The target was a CYTH domain-containing protein from the OSLEUM clade.

Target sequence: MPLLEIEQKFSFTLANLALLTRNLGSPPFKTLADFRTQAFRDTYYDSHNQLSNAGLWLRKRHLLSDSSHPSTTSSASRAPQWEAKQSAPGSSFLRSTFSETKDRRAILALVRAHFPADPRRGLHNDFGLDAIADFETYRYAFLADGKFTVVLDKTSFGHQVGEVEVLAEDAEGAHAEIDTFCEMYRWFIDREGVKGKLTAYFERYGFPKDGA

Starting minibinder sequence: MSPAVRQMRRLKRQVERTYRRGEITRREFRQYIHVIDMIITFYYAYDGPDGFFGRLRAARRAQ

A model of the two together, with the target as the first chain:
């Protein structure tokens, strides 16, 4: 059974981070483990919003540092990792369900489906697409209560946002579990008025234009 | 230096003292320090060439 990524975005404050330091929230997290940091550069690709209008988000990620694998942070950093995320039915601004594809040939097939009979789409030159966003992220991640991956992101353009994630076969059950988790830890997790990194990027630098 | 970084550095020193006094375990100490250092890094991340992203890029180019 394929796994879905179930996500909930949230905002956080310095006061909340200070409470996290010694796990002094009300209530405290049951467990905190697997602390790690990453820094990476993401470039998003599209052509006249054709992919994004279909709920498909294509990015290239260059890992700049990773506390879990120090050898991968050398100047000999390897090829970038491509990822396509497709929004599933029922996704909303705050609650998202995504299916992921990281295989470059599978990604090419998805791209070609949206640009039929277009010879520019191939495995080289970023699938023949245009960069629509390009920024760096510093990420702090940990595992809460043995199940919930929590990430805290700061971007190179001044945005911060958190995200709670699970991988699940049952999206409805996972959303219910995430909702329970977020409500229990609302001293840390604020779900009102939250913007993702890419939305914040476009608000700062402008949204890509549709095709003419 | 931001008030947030100053506050976190004070907290870091307090955590170090409690560990030296045996009031917290080694696991608790490592976790508390790691979270404190993460918060400090967030507040330095955007300091241009001298910030976290600037220093990371400079270190990679020098290799």
């Amino acid at each position: 059974m394929p796994l879905l990524e179930i996500e909930q975005k949230f905002s956080f404050t310095l006061a909340n981070l200070a409470l996290l330091t010694r796990n002094l929230g009300s209530p405290p997290f049951k467990t905190l483990a697997d602390f790690r940091t990453q820094a990476f550069r993401d470039t998003y690709y599209d052509s006249h919003n054709q992919l994004s209008n279909a709920g498909l988000w294509l990015r290239k990620r260059h890992l700049l540092s990773d506390s879990s694998h120090p050898s991968t942070t050398s100047s000999a950093s390897r090829a970038p990792q491509w990822e396509a995320k497709q929004s599933a039915p029922g996704s909303s601004f705050l609650r998202s369900t995504f299916s992921e594809t990281k295989d470059r040939r599978a990604i090419l097939a998805l791209v070609r489906a949206h640009f039929p009979a277009d010879p520019r789409r191939g495995l080289h030159n970023d699938f023949g697409l245009d960069a629509i966003a390009d920024f760096e992220t510093y990420r702090y991640a940990f595992l809460a209560d043995g199940k919930f991956t929590v990430v805290l992101d700061k971007t190179s353009f001044g945005h911060q946002v958190g995200e709670v994630e699970v991988l699940a076969e049952d999206a409805e059950g996972a959303h219910a579990e995430i909702d329970t988790f977020c409500e229990m830890y609302r001293w840390f997790i604020d779900r009102e008025g939250v913007k993702g990194k890419l939305t914040a990027y476009f608000e700062r630098y402008g949204f890509p234009k549709d095709g003419a | 230096m931001s008030p947030a970084v100053r506050q976190m550095r004070r907290l870091k020193r307090q955590v170090e003292r409690t560990y030296r006094r045996g009031e917290i375990t080694r696991r608790e100490f490592r976790q508390y320090i790691h979270v404190i250092d993460m918060i400090i890094t967030f507040y330095y991340a955007y300091d241009g060439p001298d910030g976290f992203f600037g220093r990371l890029r400079a270190a990679r180019r020098a290799q």

All structures and binding outcomes described here were computed, and none was measured.

The first variant, with methionine in place of the binder's Phe42 and arginine in place of Gln63, was judged neutral for predicted binding. Phe42, in helix 2, had rested against target Phe12, Leu17, Tyr138, Tyr140, Leu152 and Lys154. Methionine kept all but Leu17 and Tyr140, suggesting that a flexible nonpolar side chain could fill much of this site. Arg63 found no lasting partner. The starting design remained the baseline.

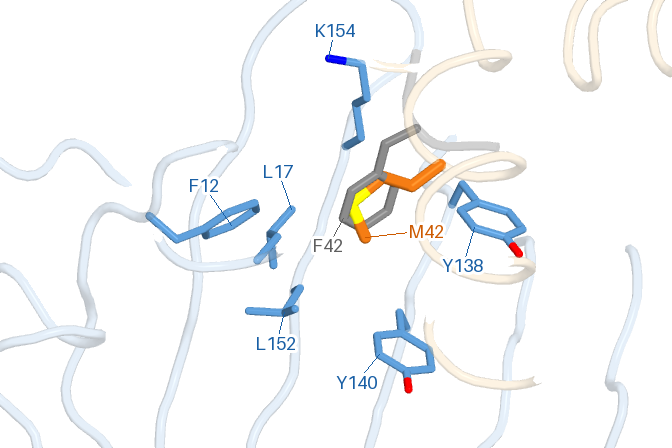
Methionine (orange) in place of binder Phe42 (gray), with target Phe12, Leu17, Tyr138, Tyr140, Leu152 and Lys154 (blue). Dashes in these pictures mark polar contacts in a single prediction; a bond that most other predictions lack is treated as absent in the text.

With lysine in place of Gln31 and phenylalanine in place of Tyr32, both in helix 2, the binder was predicted to bind more loosely. Gln31 had grazed target Leu32, and Tyr32 had lain against target Arg22. The variant could not be placed reliably on the target, so neither the added charge nor the missing hydroxyl could be singled out.

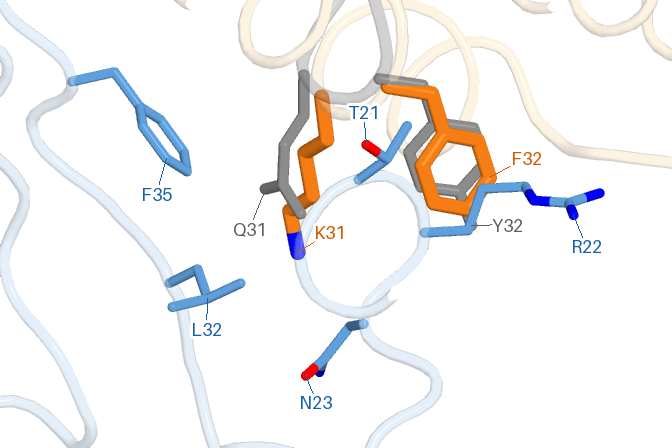
Lysine in place of Gln31 and phenylalanine in place of Tyr32, overlaid on the baseline pose beside target Thr21, Arg22, Asn23, Leu32 and Phe35.

When arginine alone was put in place of binder Gln63, predicted affinity held. This terminal glutamine had only brushed target Ser74 and Ser75, and arginine made no persistent contact, so there was probably little to lose. The change was not retained.

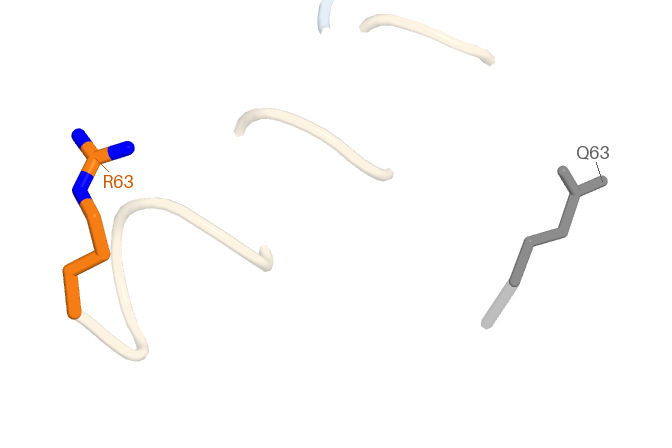
Arginine in place of Gln63, with the baseline binder overlaid on the new pose and no target residue near enough to draw.

Histidine in place of binder Phe42, together with phenylalanine in place of Tyr43, counted as a loss for predicted binding. The original rings had covered the largely nonpolar patch around target Phe12 and Leu152 and the nearby Leu14, respectively. No dependable pose emerged for the variant. Polar histidine may have suited the patch less well than phenylalanine or methionine, although the change at position 43 could also have contributed.

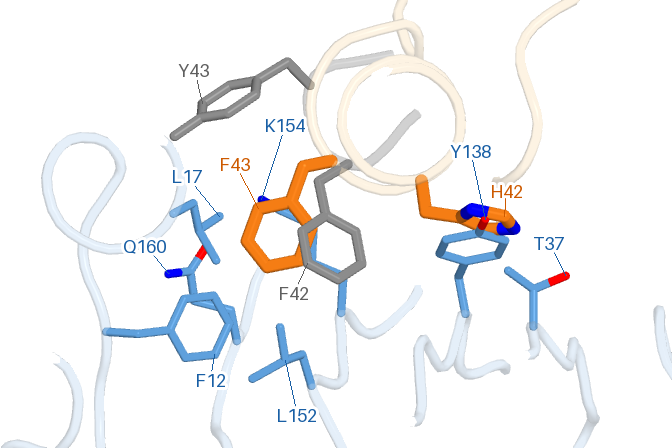
Histidine in place of Phe42 and phenylalanine in place of Tyr43, overlaid on the baseline pose near target residues including Phe12, Leu17, Tyr138 and Leu152.

After receiving methionine in place of Ala4 and tyrosine in place of Gln31, the binder was expected to bind more weakly. Ala4, in helix 1, had sat against target Leu14, while Gln31 had lain at the edge of the interface by Leu32. Both changes added bulk, but the modelled placement was too uncertain to show whether crowding was responsible.

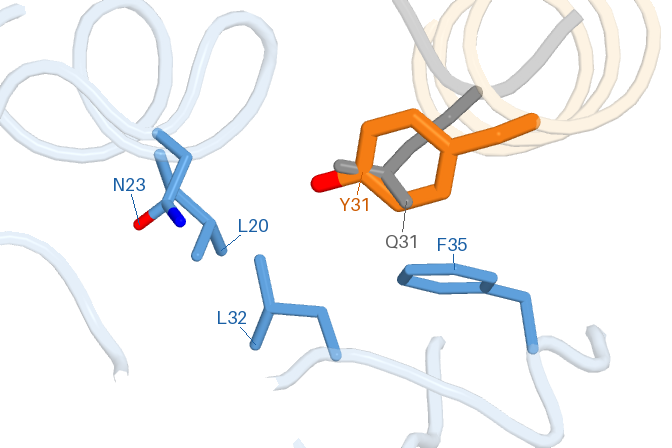
Tyrosine in place of binder Gln31, with target Leu20, Asn23, Leu32 and Phe35.

Putting glutamine in place of Leu11, in binder helix 1, left computed affinity about level. Leucine had packed against target Thr21, whereas glutamine only skimmed Ala18 and Thr21. Tolerance of a polar side chain suggested that this contact contributed little, and the baseline stayed the same.

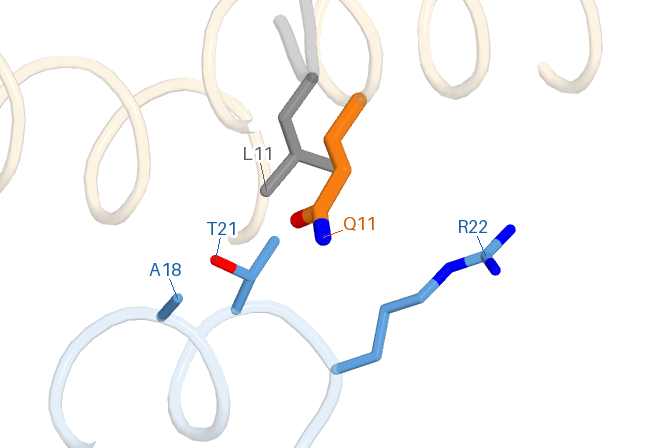
Glutamine in place of binder Leu11, with target Ala18, Thr21 and Arg22.

Tryptophan in place of His34, in binder helix 2, was rated neutral for predicted binding. Histidine had leaned on target Phe35; the larger indole also reached Tyr140, Ala141 and Phe142 and hydrogen-bonded to the backbone of Arg36. Elsewhere, binder Gln31, Asp37 and Met38 gained interactions, but Ala4, Leu11 and Val35 lost their packing against target Leu14, Thr21 and Phe35, respectively. These shifts may have cancelled out, and the change was not carried forward.

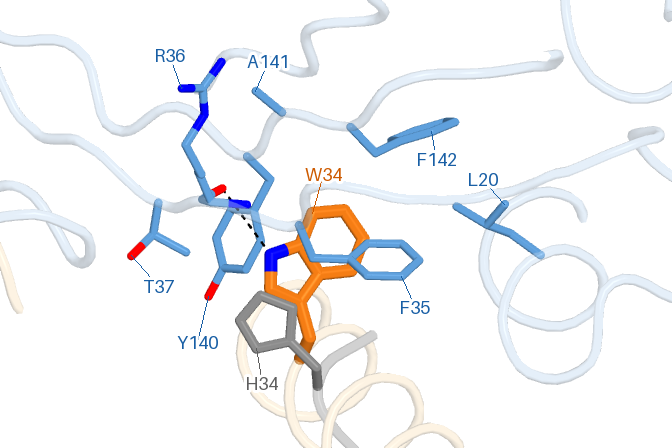
Tryptophan in place of binder His34, with target residues including Phe35, Arg36, Tyr140, Ala141 and Phe142.

With leucine in place of Ala4 and arginine in place of His34, the binder was predicted to hold the target less tightly. The original residues had touched target Leu14 and Phe35, respectively, and the variant gave no trustworthy pose for comparison. Both variants that enlarged Ala4 had thus fared worse, but each carried a second change that could have been the cause.

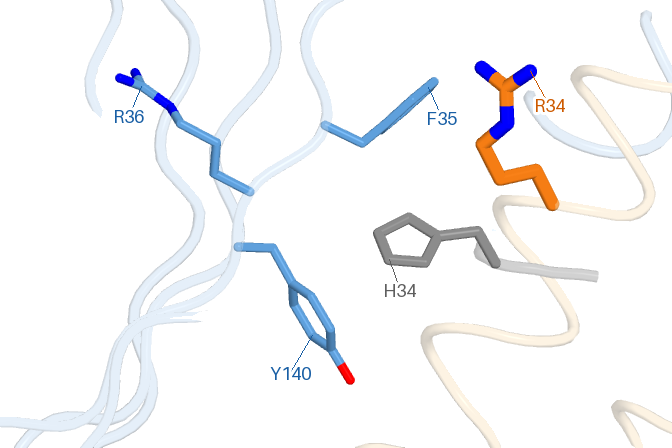
Arginine in place of binder His34, with target Phe35, Arg36 and Tyr140.

When arginine was put in place of Val35, in binder helix 2, predicted affinity rose sharply. Valine had nestled against target Leu20, Thr21 and Phe35. Arginine kept the latter two contacts and added a hydrogen bond to the Thr21 backbone, while binder Tyr43 gained one to the backbone of target Leu14. Arginine probably suited this site because its aliphatic stem could pack while its guanidinium group reached a backbone carbonyl near the end of the target helix. This variant became the baseline.

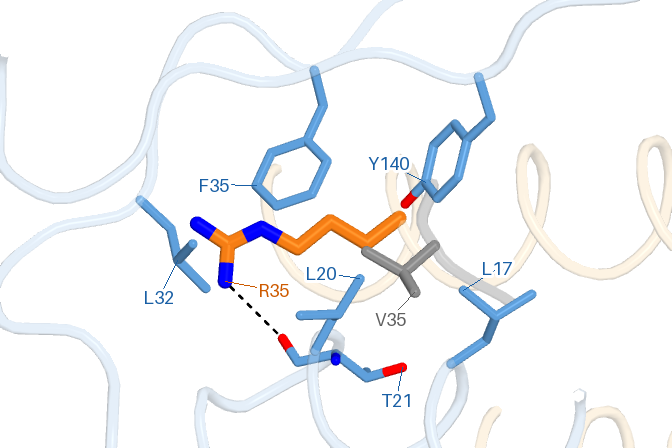
Arginine in place of binder Val35, with target Leu17, Leu20, Thr21, Leu32, Phe35 and Tyr140.

Phenylalanine in place of binder Arg35, combined with isoleucine in place of Phe52, was a setback for predicted binding. The new ring contacted target Leu20, Thr21, Phe35, Tyr140 and Phe142 but could not supply arginine's hydrogen bond. In helix 3, isoleucine failed to maintain the contacts of Phe52 with target Ala39 and Tyr138, and the hydrogen bond from binder Tyr43 also disappeared. Broader nonpolar contact at position 35 apparently did not offset these losses, though the two changes could not be separated.

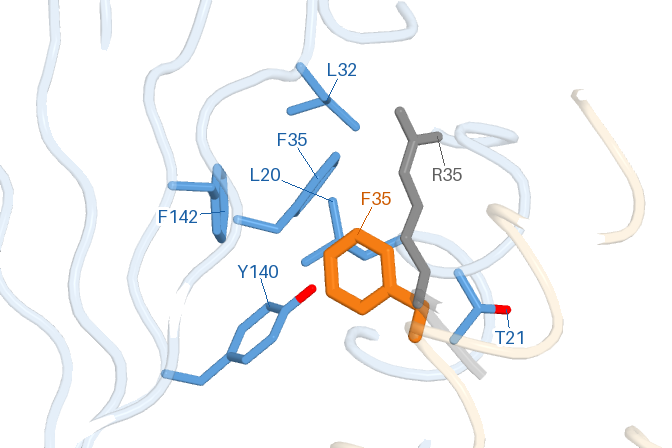
Phenylalanine in place of binder Arg35, with target Leu20, Thr21, Leu32, Phe35, Tyr140 and Phe142.

After tyrosine was introduced in place of His34, the binder was expected to bind much as before. In this baseline, histidine had hydrogen-bonded to the backbone of target Phe35. Tyrosine made only glancing contact with target Phe35 and Ser67, and the bond between binder Tyr43 and target Leu14 was lost. Neither hydrogen bond therefore seemed essential. Histidine was kept.

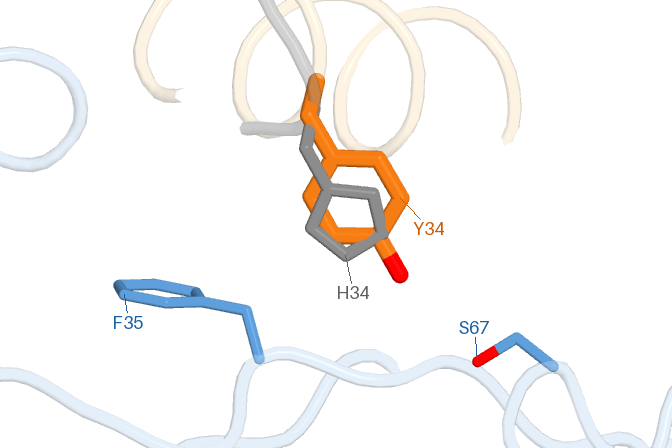
Tyrosine in place of binder His34, with target Phe35 and Ser67.

Putting leucine in place of Ile39, in binder helix 2, raised computed affinity greatly. Both isomers lay against target Leu17 and Tyr140, so their contacts alone did not explain the gain. Nearby, the backbone of binder Arg35 acquired a hydrogen bond to target Tyr140, while Tyr43 lost its bond to target Leu14. Leucine lacks a branch at the beta carbon and generally favors helices, which may have let this segment settle better against the target. The variant became the new baseline.

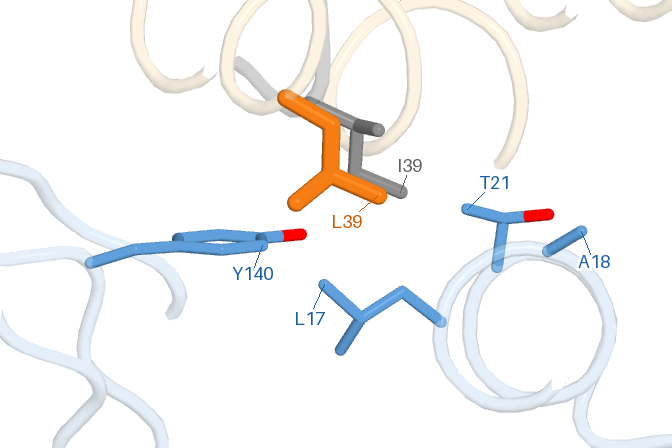
Leucine in place of binder Ile39, with target Leu17, Ala18, Thr21 and Tyr140.

Alanine in place of binder Leu39, with tryptophan in place of Phe42, amounted to a heavy loss for predicted binding. Leu39 had bridged target Leu17 and Tyr140, and Phe42 had lain among the strand residues Phe12, Tyr138, Tyr140, Leu152, Asp153 and Lys154. No reliable complex was obtained. Alanine may have left a cavity, tryptophan may have been too large, or both.

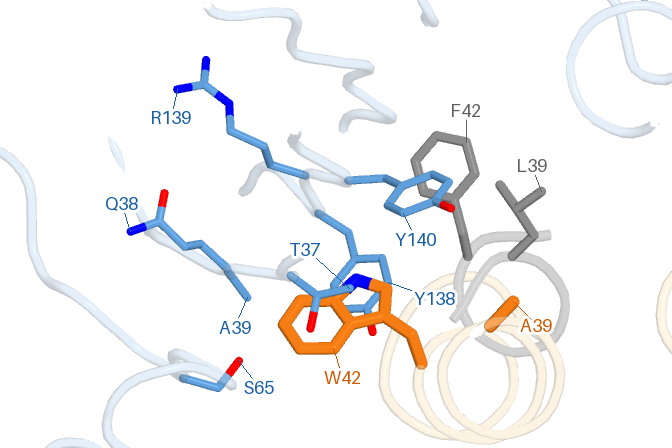
Alanine in place of Leu39 and tryptophan in place of Phe42, overlaid on the baseline pose near target residues including Thr37, Tyr138, Arg139 and Tyr140.

With leucine in place of Met38 and aspartate in place of Tyr46, the binder was predicted to bind more tightly. Leu38, in helix 2, preserved methionine's contacts with target Phe35, Arg36, Thr37 and Tyr140. In the following loop, Tyr46 had rested on target Lys154, Thr155 and Gly158 and hydrogen-bonded to the Thr155 backbone; aspartate exchanged these interactions for a salt bridge with Lys154. Binder His34 also regained its bond to the backbone of target Phe35. Charge pairing was a plausible contributor, but neither change was tested alone. Both entered the baseline.

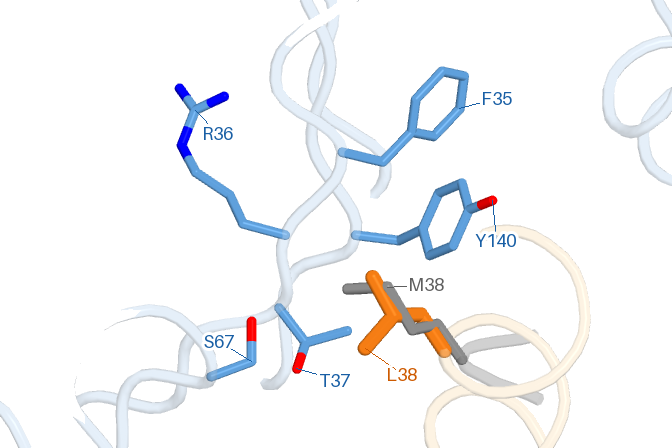
Leucine in place of binder Met38, with target Phe35, Arg36, Thr37, Ser67 and Tyr140.

When phenylalanine was put in place of binder Leu38, predicted affinity fell. The ring kept all of leucine's partners and added target Ser67, while binder Leu11 and Thr41 gained packing against target Thr21 and Tyr138, respectively. The contacts did not account for the decline; a rigid ring may simply have fitted less comfortably than an aliphatic chain. Leucine was retained.

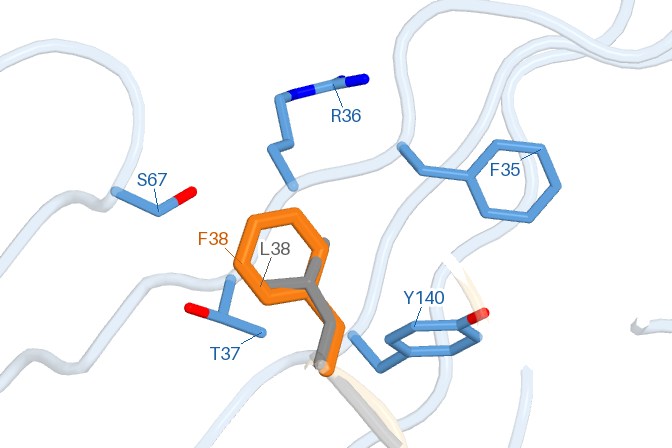
Phenylalanine in place of binder Leu38, with target Phe35, Arg36, Thr37, Ser67 and Tyr140.

The best design overall carried arginine in place of Val35, leucine in place of both Met38 and Ile39, and aspartate in place of Tyr46. Its interface was modelled with confidence, and it was predicted to bind far better than the starting design.

Final sequence: MSPAVRQMRRLKRQVERTYRRGEITRREFRQYIHRIDLLITFYYADDGPDGFFGRLRAARRAQ

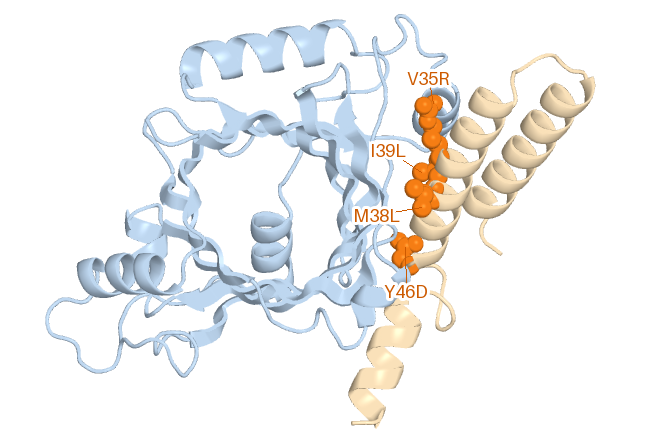
The final complex, with the target in pale blue, the binder in pale orange and the side chains that differ from the start as orange spheres.

Taken together, the predictions favored a binder whose helix 2 spanned the target's helix around Leu17 and Thr21 and its strand surface around Tyr138 and Tyr140. The clearest preferences were for arginine at binder position 35, which combined packing with a hydrogen bond to the target backbone, and leucine at position 39. Leucine at 38 and aspartate at 46, the latter facing target Lys154, were favored as a pair. Position 42 accommodated nonpolar phenylalanine or methionine. In helix 3, Phe52 and Phe53 covered target Tyr138 and Arg60 paired with target Glu136, although their individual contributions were not isolated. Binder positions 11 and 63 tolerated the changes tried, and position 34 accepted other aromatic rings without benefit.

The predictions disfavored phenylalanine at binder position 38. With less certainty, because the changes came in pairs, they also argued against histidine or tryptophan at 42, alanine at 39, larger residues at 4, the replacements tried at 31, 32 and 43, arginine at 34, and giving up Arg35 and Phe52. Additional contacts alone were a poor guide to predicted affinity, which appeared to depend more on side-chain shape and well-placed polar groups.